Engineer: What surface does this nanobody cover on its target, a DUF5678 domain-containing protein from Chloroflexota?

Target: MNTAAKSTDLREDAQLVIDVLSEKENIQLDYSADSVSWLDAYIEEHRAQLDEREKSLLQEKFGAFFGESIRHNYGGRWVKVNSDRWMIVFDEERQMSPFEIIGEHLDHHIELTEVFEHLPDYIHARRN

Starting nanobody: QVQLVESGGGLVQAGGSLRLSCAASGSIGPIISSGWYRQAPGKERELVAAIRSSGRTKYADSVKGRFTISRDNAKNTVYLQMNSLKPEDTAVYYCNFQILSQRGRRIYVNAYWGKGTPVTVSS

The predicted pose of the binder on its target:
């Protein structure tokens, strides 16, 4: 979950993730698929050492980053659905919570990179 | 939802081969990853092999060169060819599918696990 009041706060959180991790890990993160792939591996590598409070914090920050990566590559808008739930809305039929997906990856392994790369195919699908 | 049908386990002598199959059916969105995990008594569940939607594969070191993962996208089926089996390969093998799904307007990821297929490799 992310308690941000405005979508600009989420974009600032995402940029902060980029700035902090790029410096700390001596790499150049951006909103590219390669950076999403890096985050995928980073979470895999560190998951076992995180307690629930740390997971909640990282879900908030990494979810903002993942959502911004989606928005930069595939479009969509941040929309606050409830008091503390943010979604990326692609159109009237499709939306997702980047916080939920990051939360799943923090709790157990999912292929975050493959989710990211498959999104355009799913967003444009002609089915129920 | 999604149903997984596993087959191919059983008892085999060391040096033998088995082929595991796992087919997904039902309301299937894009499959982003499928593969196999195994768990021996008293041990943690471990990845054996996975094949990603990109075609990229991953294998545990202990099975490289002996096991081959493959898929048939038309049948939504993943296969594990297990050759040169050793007693230490004895475990329950679980297939796993990660599927991009939609309920209402929400897109999300579902992970599905098979019931498990026992494989016993005797000396």
């Amino acid at each position: 979950m992310n308690t941000a009041a405005k979508s600009t706060d989420l974009r600032e959180d995402a940029q902060l993730v980029i700035d902090v991790l790029s410096e700390k890990e001596n790499i150049q993160l951006d909103y590219s698929a390669d950076s999403v792939s890096w985050l995928d591996a980073y979470i895999e590598e560190h998951r076992a050492q995180l307690d629930e409070r740390e997971k909640s914090l990282l879900q908030e920050k990494f979810g903002a980053f993942f959502g911004e990566s989606i928005r930069h590559n595939y479009g969509g808008r941040w929309v606050k659905v409830n008091s503390d739930r943010w979604m990326i809305v692609f159109d009237e039929e499709r939306q997702m919570s980047p916080f939920e997906i990051i939360g799943e990856h923090l709790d157990h392994h999912i292929e975050l990179t493959e989710v990211f790369e498959h999104l355009p195919d799913y967003i444009h699908a002609r089915r129920n | 939802q999604v149903q997984l049908v596993e087959s191919g386990g059983g008892l085999v002598q060391a040096g033998g081969s088995l082929r595991l199959s796992c087919a997904a059916s039902g309301s299937i969105g894009p499959i982003i990853s499928s593969g196999w995990y195994r768990q021996a008594p008293g041990k943690e569940r471990e990845l054996v092999a996975a094949i990603r939607s990109s075609g990229r594969t991953k294998y545990a070191d202990s099975v490289k060169g002996r096991f081959t993962i493959s898929r048939d996208n038309a049948k939504n089926t993943v296969y594990l060819q297990m050759n040169s089996l050793k007693p230490e390969d004895t475990a329950v093998y679980y297939c796993n599918f990660q599927i991009l799904s939609q309920r209402g307007r929400r897109i999300y990821v579902n992970a599905y696990w098979g019931k498990g297929t026992p494989v016993t490799v005797s000396s």

Analyst: It covers a helical face, where the target's V115, H118 and Y122 lie beside the acidic E111 and E114, and a neighbouring strand around Q95. Numbering is sequential along each chain rather than by an antibody scheme. All structures here are predicted, and every outcome is computed from their interfaces, not measured.

Engineer: What do G29L in CDR1 and R106L in CDR3 do?

Analyst: The variant scores far below the starting design, which remains the parent sequence. The binder's G29 has no steady contact, while R106 rests on the target's M87 and forms a salt bridge with E100. Leucine cannot make that bridge, but without a reliable pose the cause is uncertain.

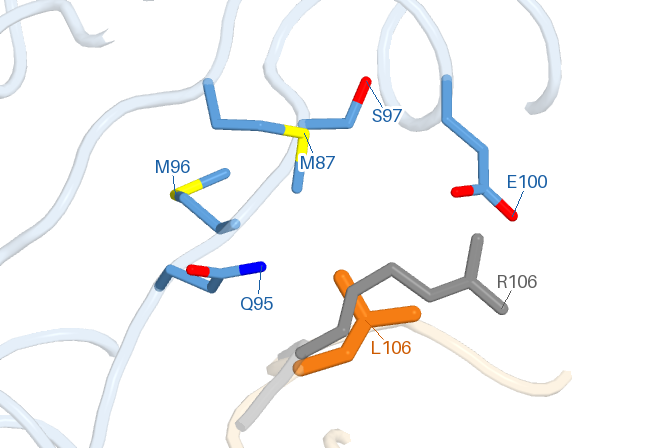
R106L near the target's M87 and E100, with the old side chain gray, the new one orange and target residues blue. These views use one predicted model apiece and draw its polar contacts as dashes; the text counts only contacts that most of the models share.

Engineer: And R52W in CDR2 with I107S in CDR3?

Analyst: Predicted affinity falls sharply, and the pose is again unreliable. In the parent sequence, R52 pairs with the target's E111, and I107 nestles against its F90, R94, Q95 and Y122. Losing either the charge or the hydrophobic bulk could be responsible.

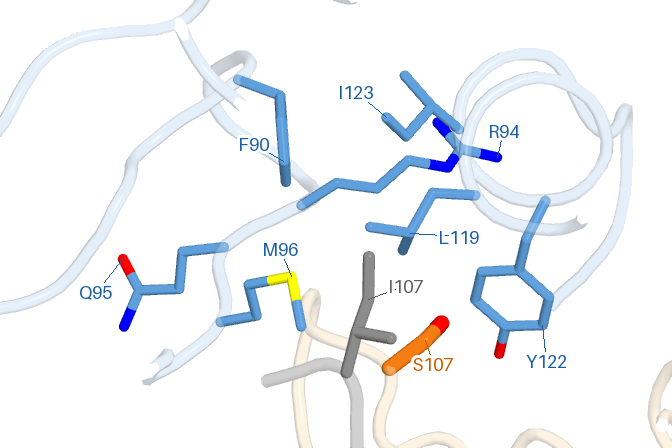
I107S overlaid on the earlier pose, near the target's F90, Q95 and Y122.

Engineer: How about L100R and R105Y, both in CDR3?

Analyst: That variant comes out far behind in the prediction, with no dependable placement. The binder's L100 lies against the target's Y122, and R105 runs along its E92, E93 and Q95. A charge at the aromatic contact may be costly, though the tyrosine could also matter.

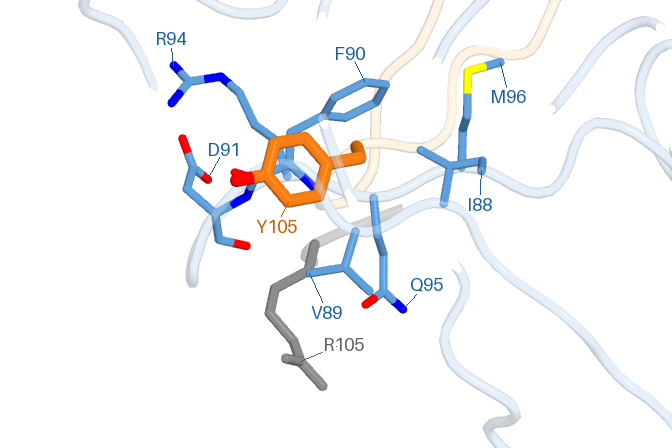
R105Y overlaid on the earlier pose, near the target's D91, R94 and Q95.

Engineer: What if I32 in CDR1 and L100 both become threonine, I32T and L100T?

Analyst: It is expected to be a much weaker binder. The original side chains cover the target's V115, H118 and Y122. Smaller, more polar threonines probably cover that patch poorly, although no trustworthy pose emerges to show it.

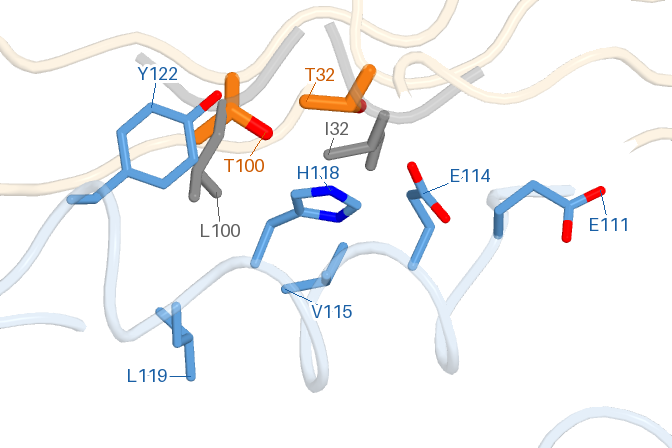
I32T and L100T near the target's V115, H118 and Y122.

Engineer: What about S33R in CDR1 with R106Q?

Analyst: Predicted affinity rises, and this becomes the parent sequence. Where serine only touches the target's E111, R33 adds a salt bridge. Q106 stays against the target's M87 and trades the E100 salt bridge for hydrogen bonds to R85 and E100. The binder's R52 also gains bridges to the target's D40, E44 and E114, while S53 loses its bond to E114. Better charge pairing plausibly helps, but the substitutions share the credit.

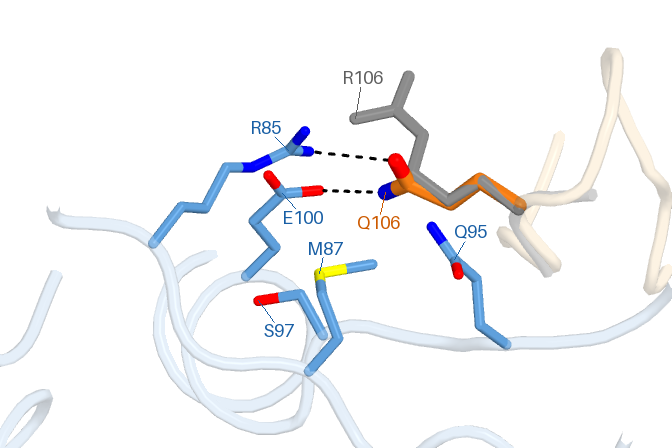
R106Q near the target's R85, M87 and E100.

Engineer: From there, what do L100M and V109A in CDR3 change?

Analyst: The variant comes out far ahead in the prediction, and both are carried forward. L100 touches the target's H118 and Y122; the longer, flexible methionine also reaches V115 and L119 and makes a backbone hydrogen bond to Y122. Position 109 shifts from the target's I110 to V115. Elsewhere, the binder's Y37 meets the target's H109 and A111 bonds to E104, though P30 loses its contacts. The smaller alanine may let the loop settle closer while methionine fills the hydrophobic patch.

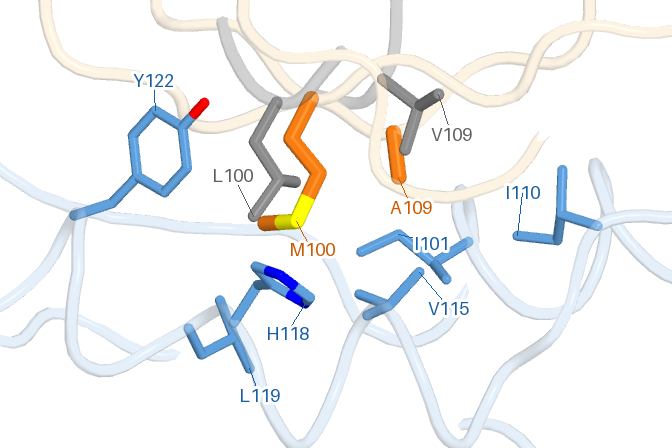
L100M and V109A near the target's V115, L119 and Y122.

Engineer: What happens with S101D and R105D in CDR3?

Analyst: Predicted affinity decreases steeply. Position 101 only grazes the target's Y122 either way. D105 keeps the backbone pairing with the target's Q95 but loses contact with E92 and the other hydrogen bond to Q95. The binder's Y37 and A111 lose contacts too. Repulsion from the target's acidic D91, E92 and E93 is a plausible cause.

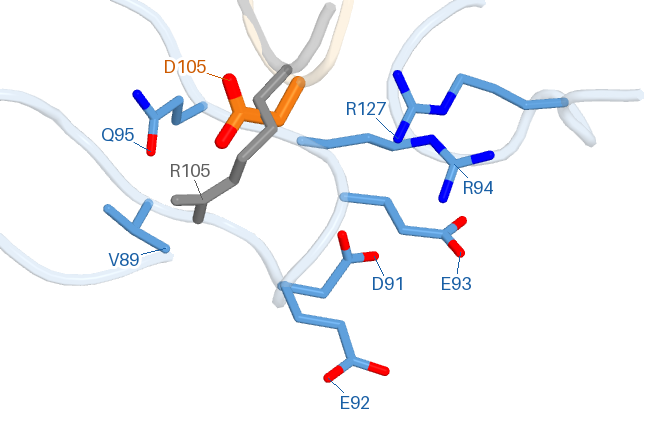
R105D near the target's D91, E92, E93 and Q95.

Engineer: And R105Q with A109V?

Analyst: This scores well below the parent sequence. Q105 keeps the backbone pairing with the target's Q95 and a bond to the E92 backbone, but loses its other bond to Q95. V109 moves from the target's V115 back to I110, and the binder's Y37–H109 and A111–E104 contacts with the target disappear. That fits the idea that valine crowds the loop, without proving it.

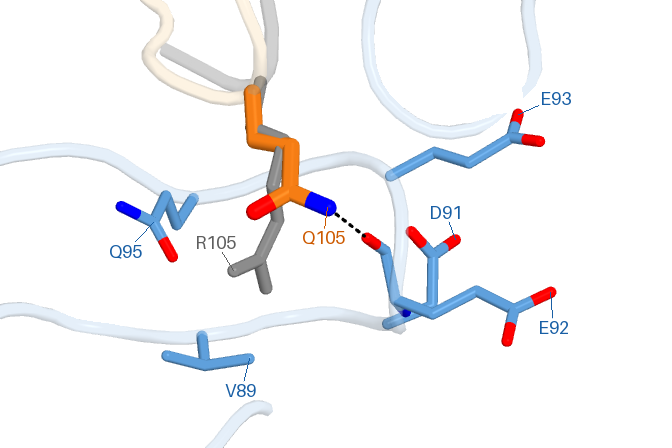
R105Q near the target's E92, E93 and Q95.

Engineer: What if A109V comes with R52K instead?

Analyst: Predicted affinity falls, though less steeply. Arginine bridges the target's E111 and E114, whereas lysine, with its more compact charged group, bridges only E111. V109 again sits on the target's I110, and the same Y37 and A111 contacts vanish from the binder. The recurrence points to valine for that shift, but either substitution may contribute to the decline.

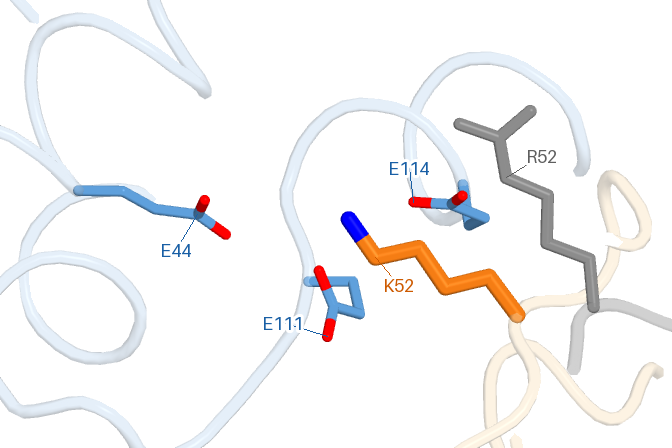
R52K near the target's E111 and E114.

Engineer: How does Q98N with R105G, both in CDR3, fare?

Analyst: It is expected to be a stronger binder and takes over as the parent sequence. The shorter N98 still contacts the target's I110 and hydrogen-bonds to the backbone of H109 as well as E111. G105 retains only the backbone pairing with the target's Q95. So arginine appears dispensable there, and the extra bond from N98 or glycine's freedom to turn may account for the gain.

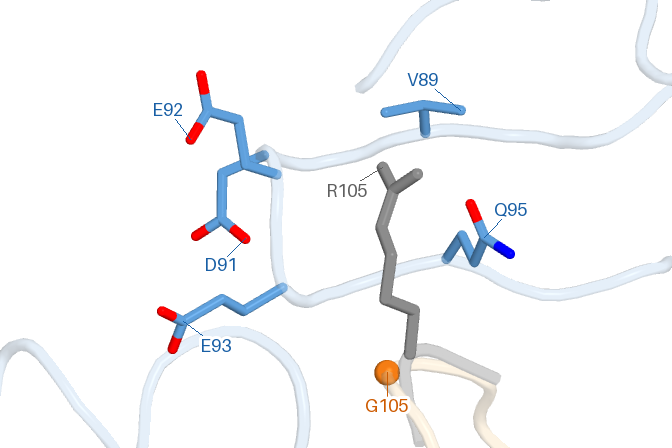
R105G near the target's E92, E93 and Q95.

Engineer: What about R52S with N96E in CDR3?

Analyst: The prediction puts it far behind. S52 touches the target's E114 but forms neither salt bridge, and new hydrogen bonds to E114 from the binder's S53 and S54 apparently do not compensate. Position 96 only brushes the target before and after, so the lost positive charge is the likelier cause, although the added negative one may contribute.

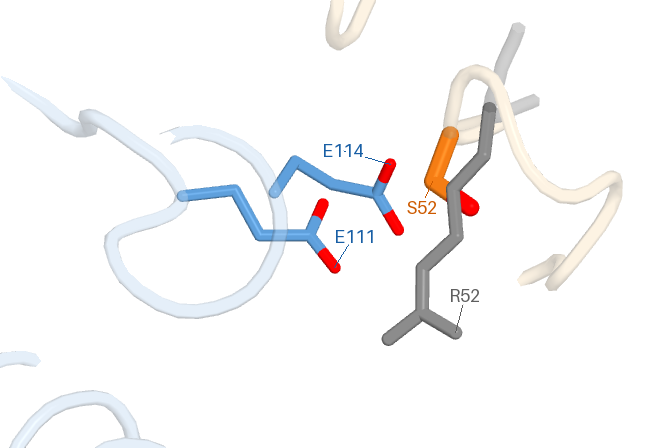
R52S near the target's E111 and E114.

Engineer: And M100L with Q102Y in CDR3?

Analyst: Predicted affinity drops a long way, and no reliable pose results. The substitutions replace methionine's broad hydrophobic contact and a glutamine that bonds to the target's E93 backbone and leans on Y122. Earlier designs hold a pose with L100, so the bulky tyrosine is a suspect, but it is not isolated.

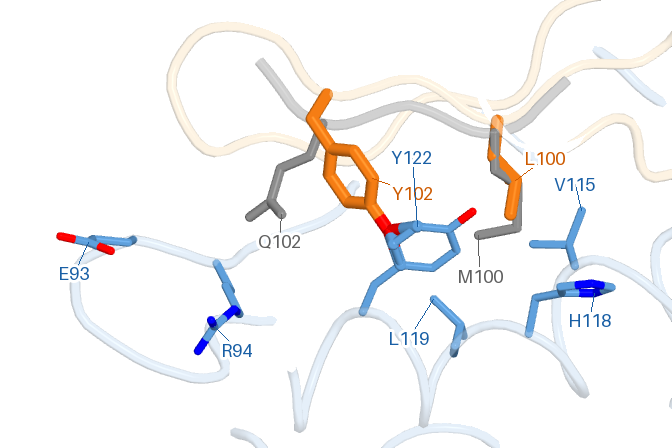
M100L and Q102Y near the target's E93, L119 and Y122.

Engineer: What do I32D and R52Q do?

Analyst: The variant scores far below the parent sequence, and its placement is uncertain. I32 lies against the target's E114, V115 and H118, so aspartate would bring negative charge beside a glutamate. Neutral glutamine also cannot replace the salt bridges of the binder's R52.

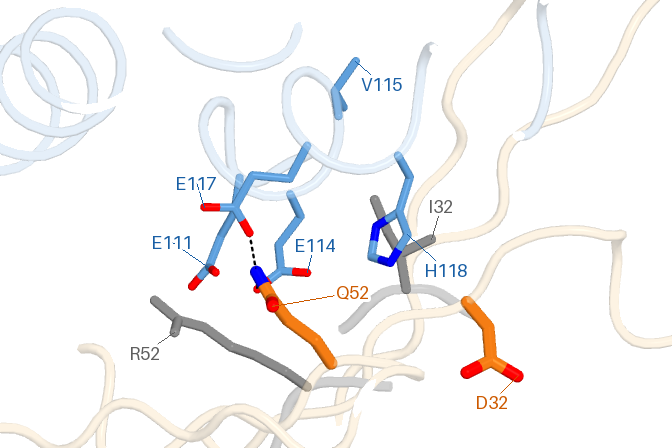
I32D and R52Q near the target's E111, E114 and V115.

Engineer: What about hydrophobic residues at those positions, I32M and R52L?

Analyst: A much weaker binder is expected. M32 keeps the target's E114 and V115 but loses H118, and L52 touches E111 with no salt bridge. The binder's K58 picks up a bridge to E111, while its N98 and W113 each lose a hydrogen bond to the target's backbone. Hydrophobicity alone seems insufficient here.

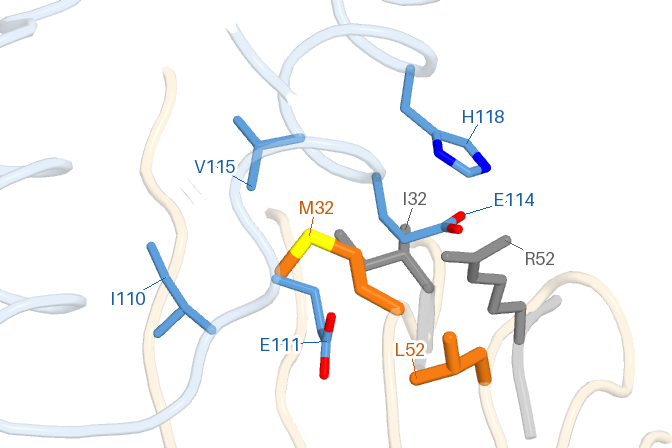
I32M and R52L near the target's E111, E114 and H118.

Engineer: And P30I with I32T in CDR1?

Analyst: Predicted affinity decreases greatly. P30 only skims the target's Y122, whereas I30 contacts H118, D121 and Y122. Yet T32 loses the target's V115, and the binder's Y37, N98 and W113 all lose contacts. Added contact at the edge may not repay a poorer central fit, and removing proline could also alter the loop.

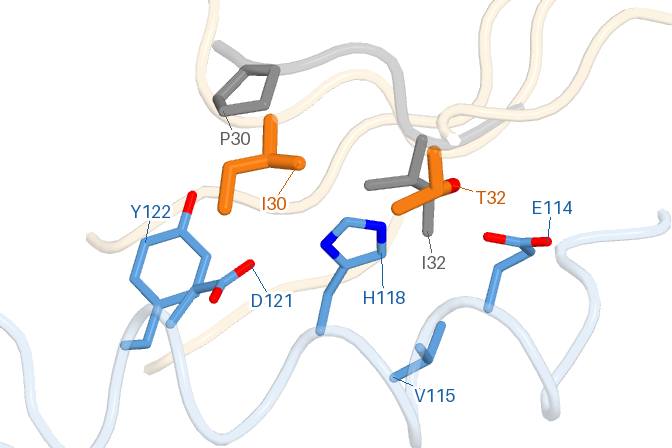
P30I and I32T near the target's V115, H118 and Y122.

Engineer: Which design is best overall?

Analyst: The one carrying S33R, Q98N, L100M, R105G, R106Q and V109A. It comes out far ahead of the start in the prediction, with a confidently modelled interface.

Final nanobody: QVQLVESGGGLVQAGGSLRLSCAASGSIGPIIRSGWYRQAPGKERELVAAIRSSGRTKYADSVKGRFTISRDNAKNTVYLQMNSLKPEDTAVYYCNFNIMSQRGGQIYANAYWGKGTPVTVSS

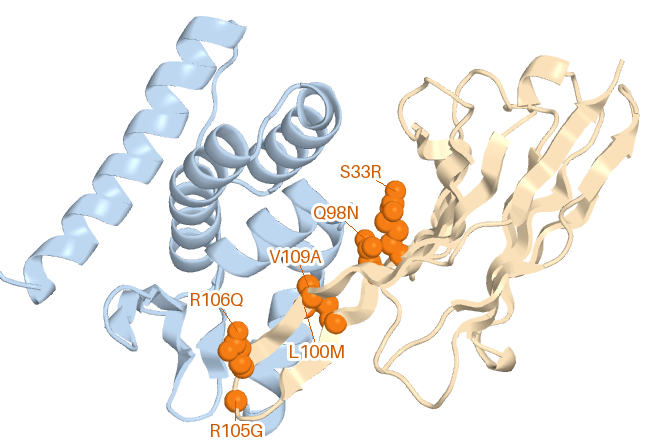
The final complex, with the target pale blue, the binder pale orange and side chains differing from the start as orange spheres.

Engineer: So what does this target want from a binder?

Analyst: The predictions favor arginines at binder positions 33 and 52, facing the target's E111 and E114. They favor hydrophobic cover from I32, M100, I107 and a small A109 over the target's F90, I101, V115, H118, L119 and Y122. Hydrogen bonds complete the fit: the binder's N98 and Q102 reach the target's backbone, Q106 reaches E100, and G105 and I107 pair with Q95 through their main chains.

They disfavor replacing the binder's R52, putting polar residues at 32, 100 or 107, returning to valine at 109 and adding negative charge near the target's acidic patches. Since every substitution comes paired with another, these preferences remain inferences.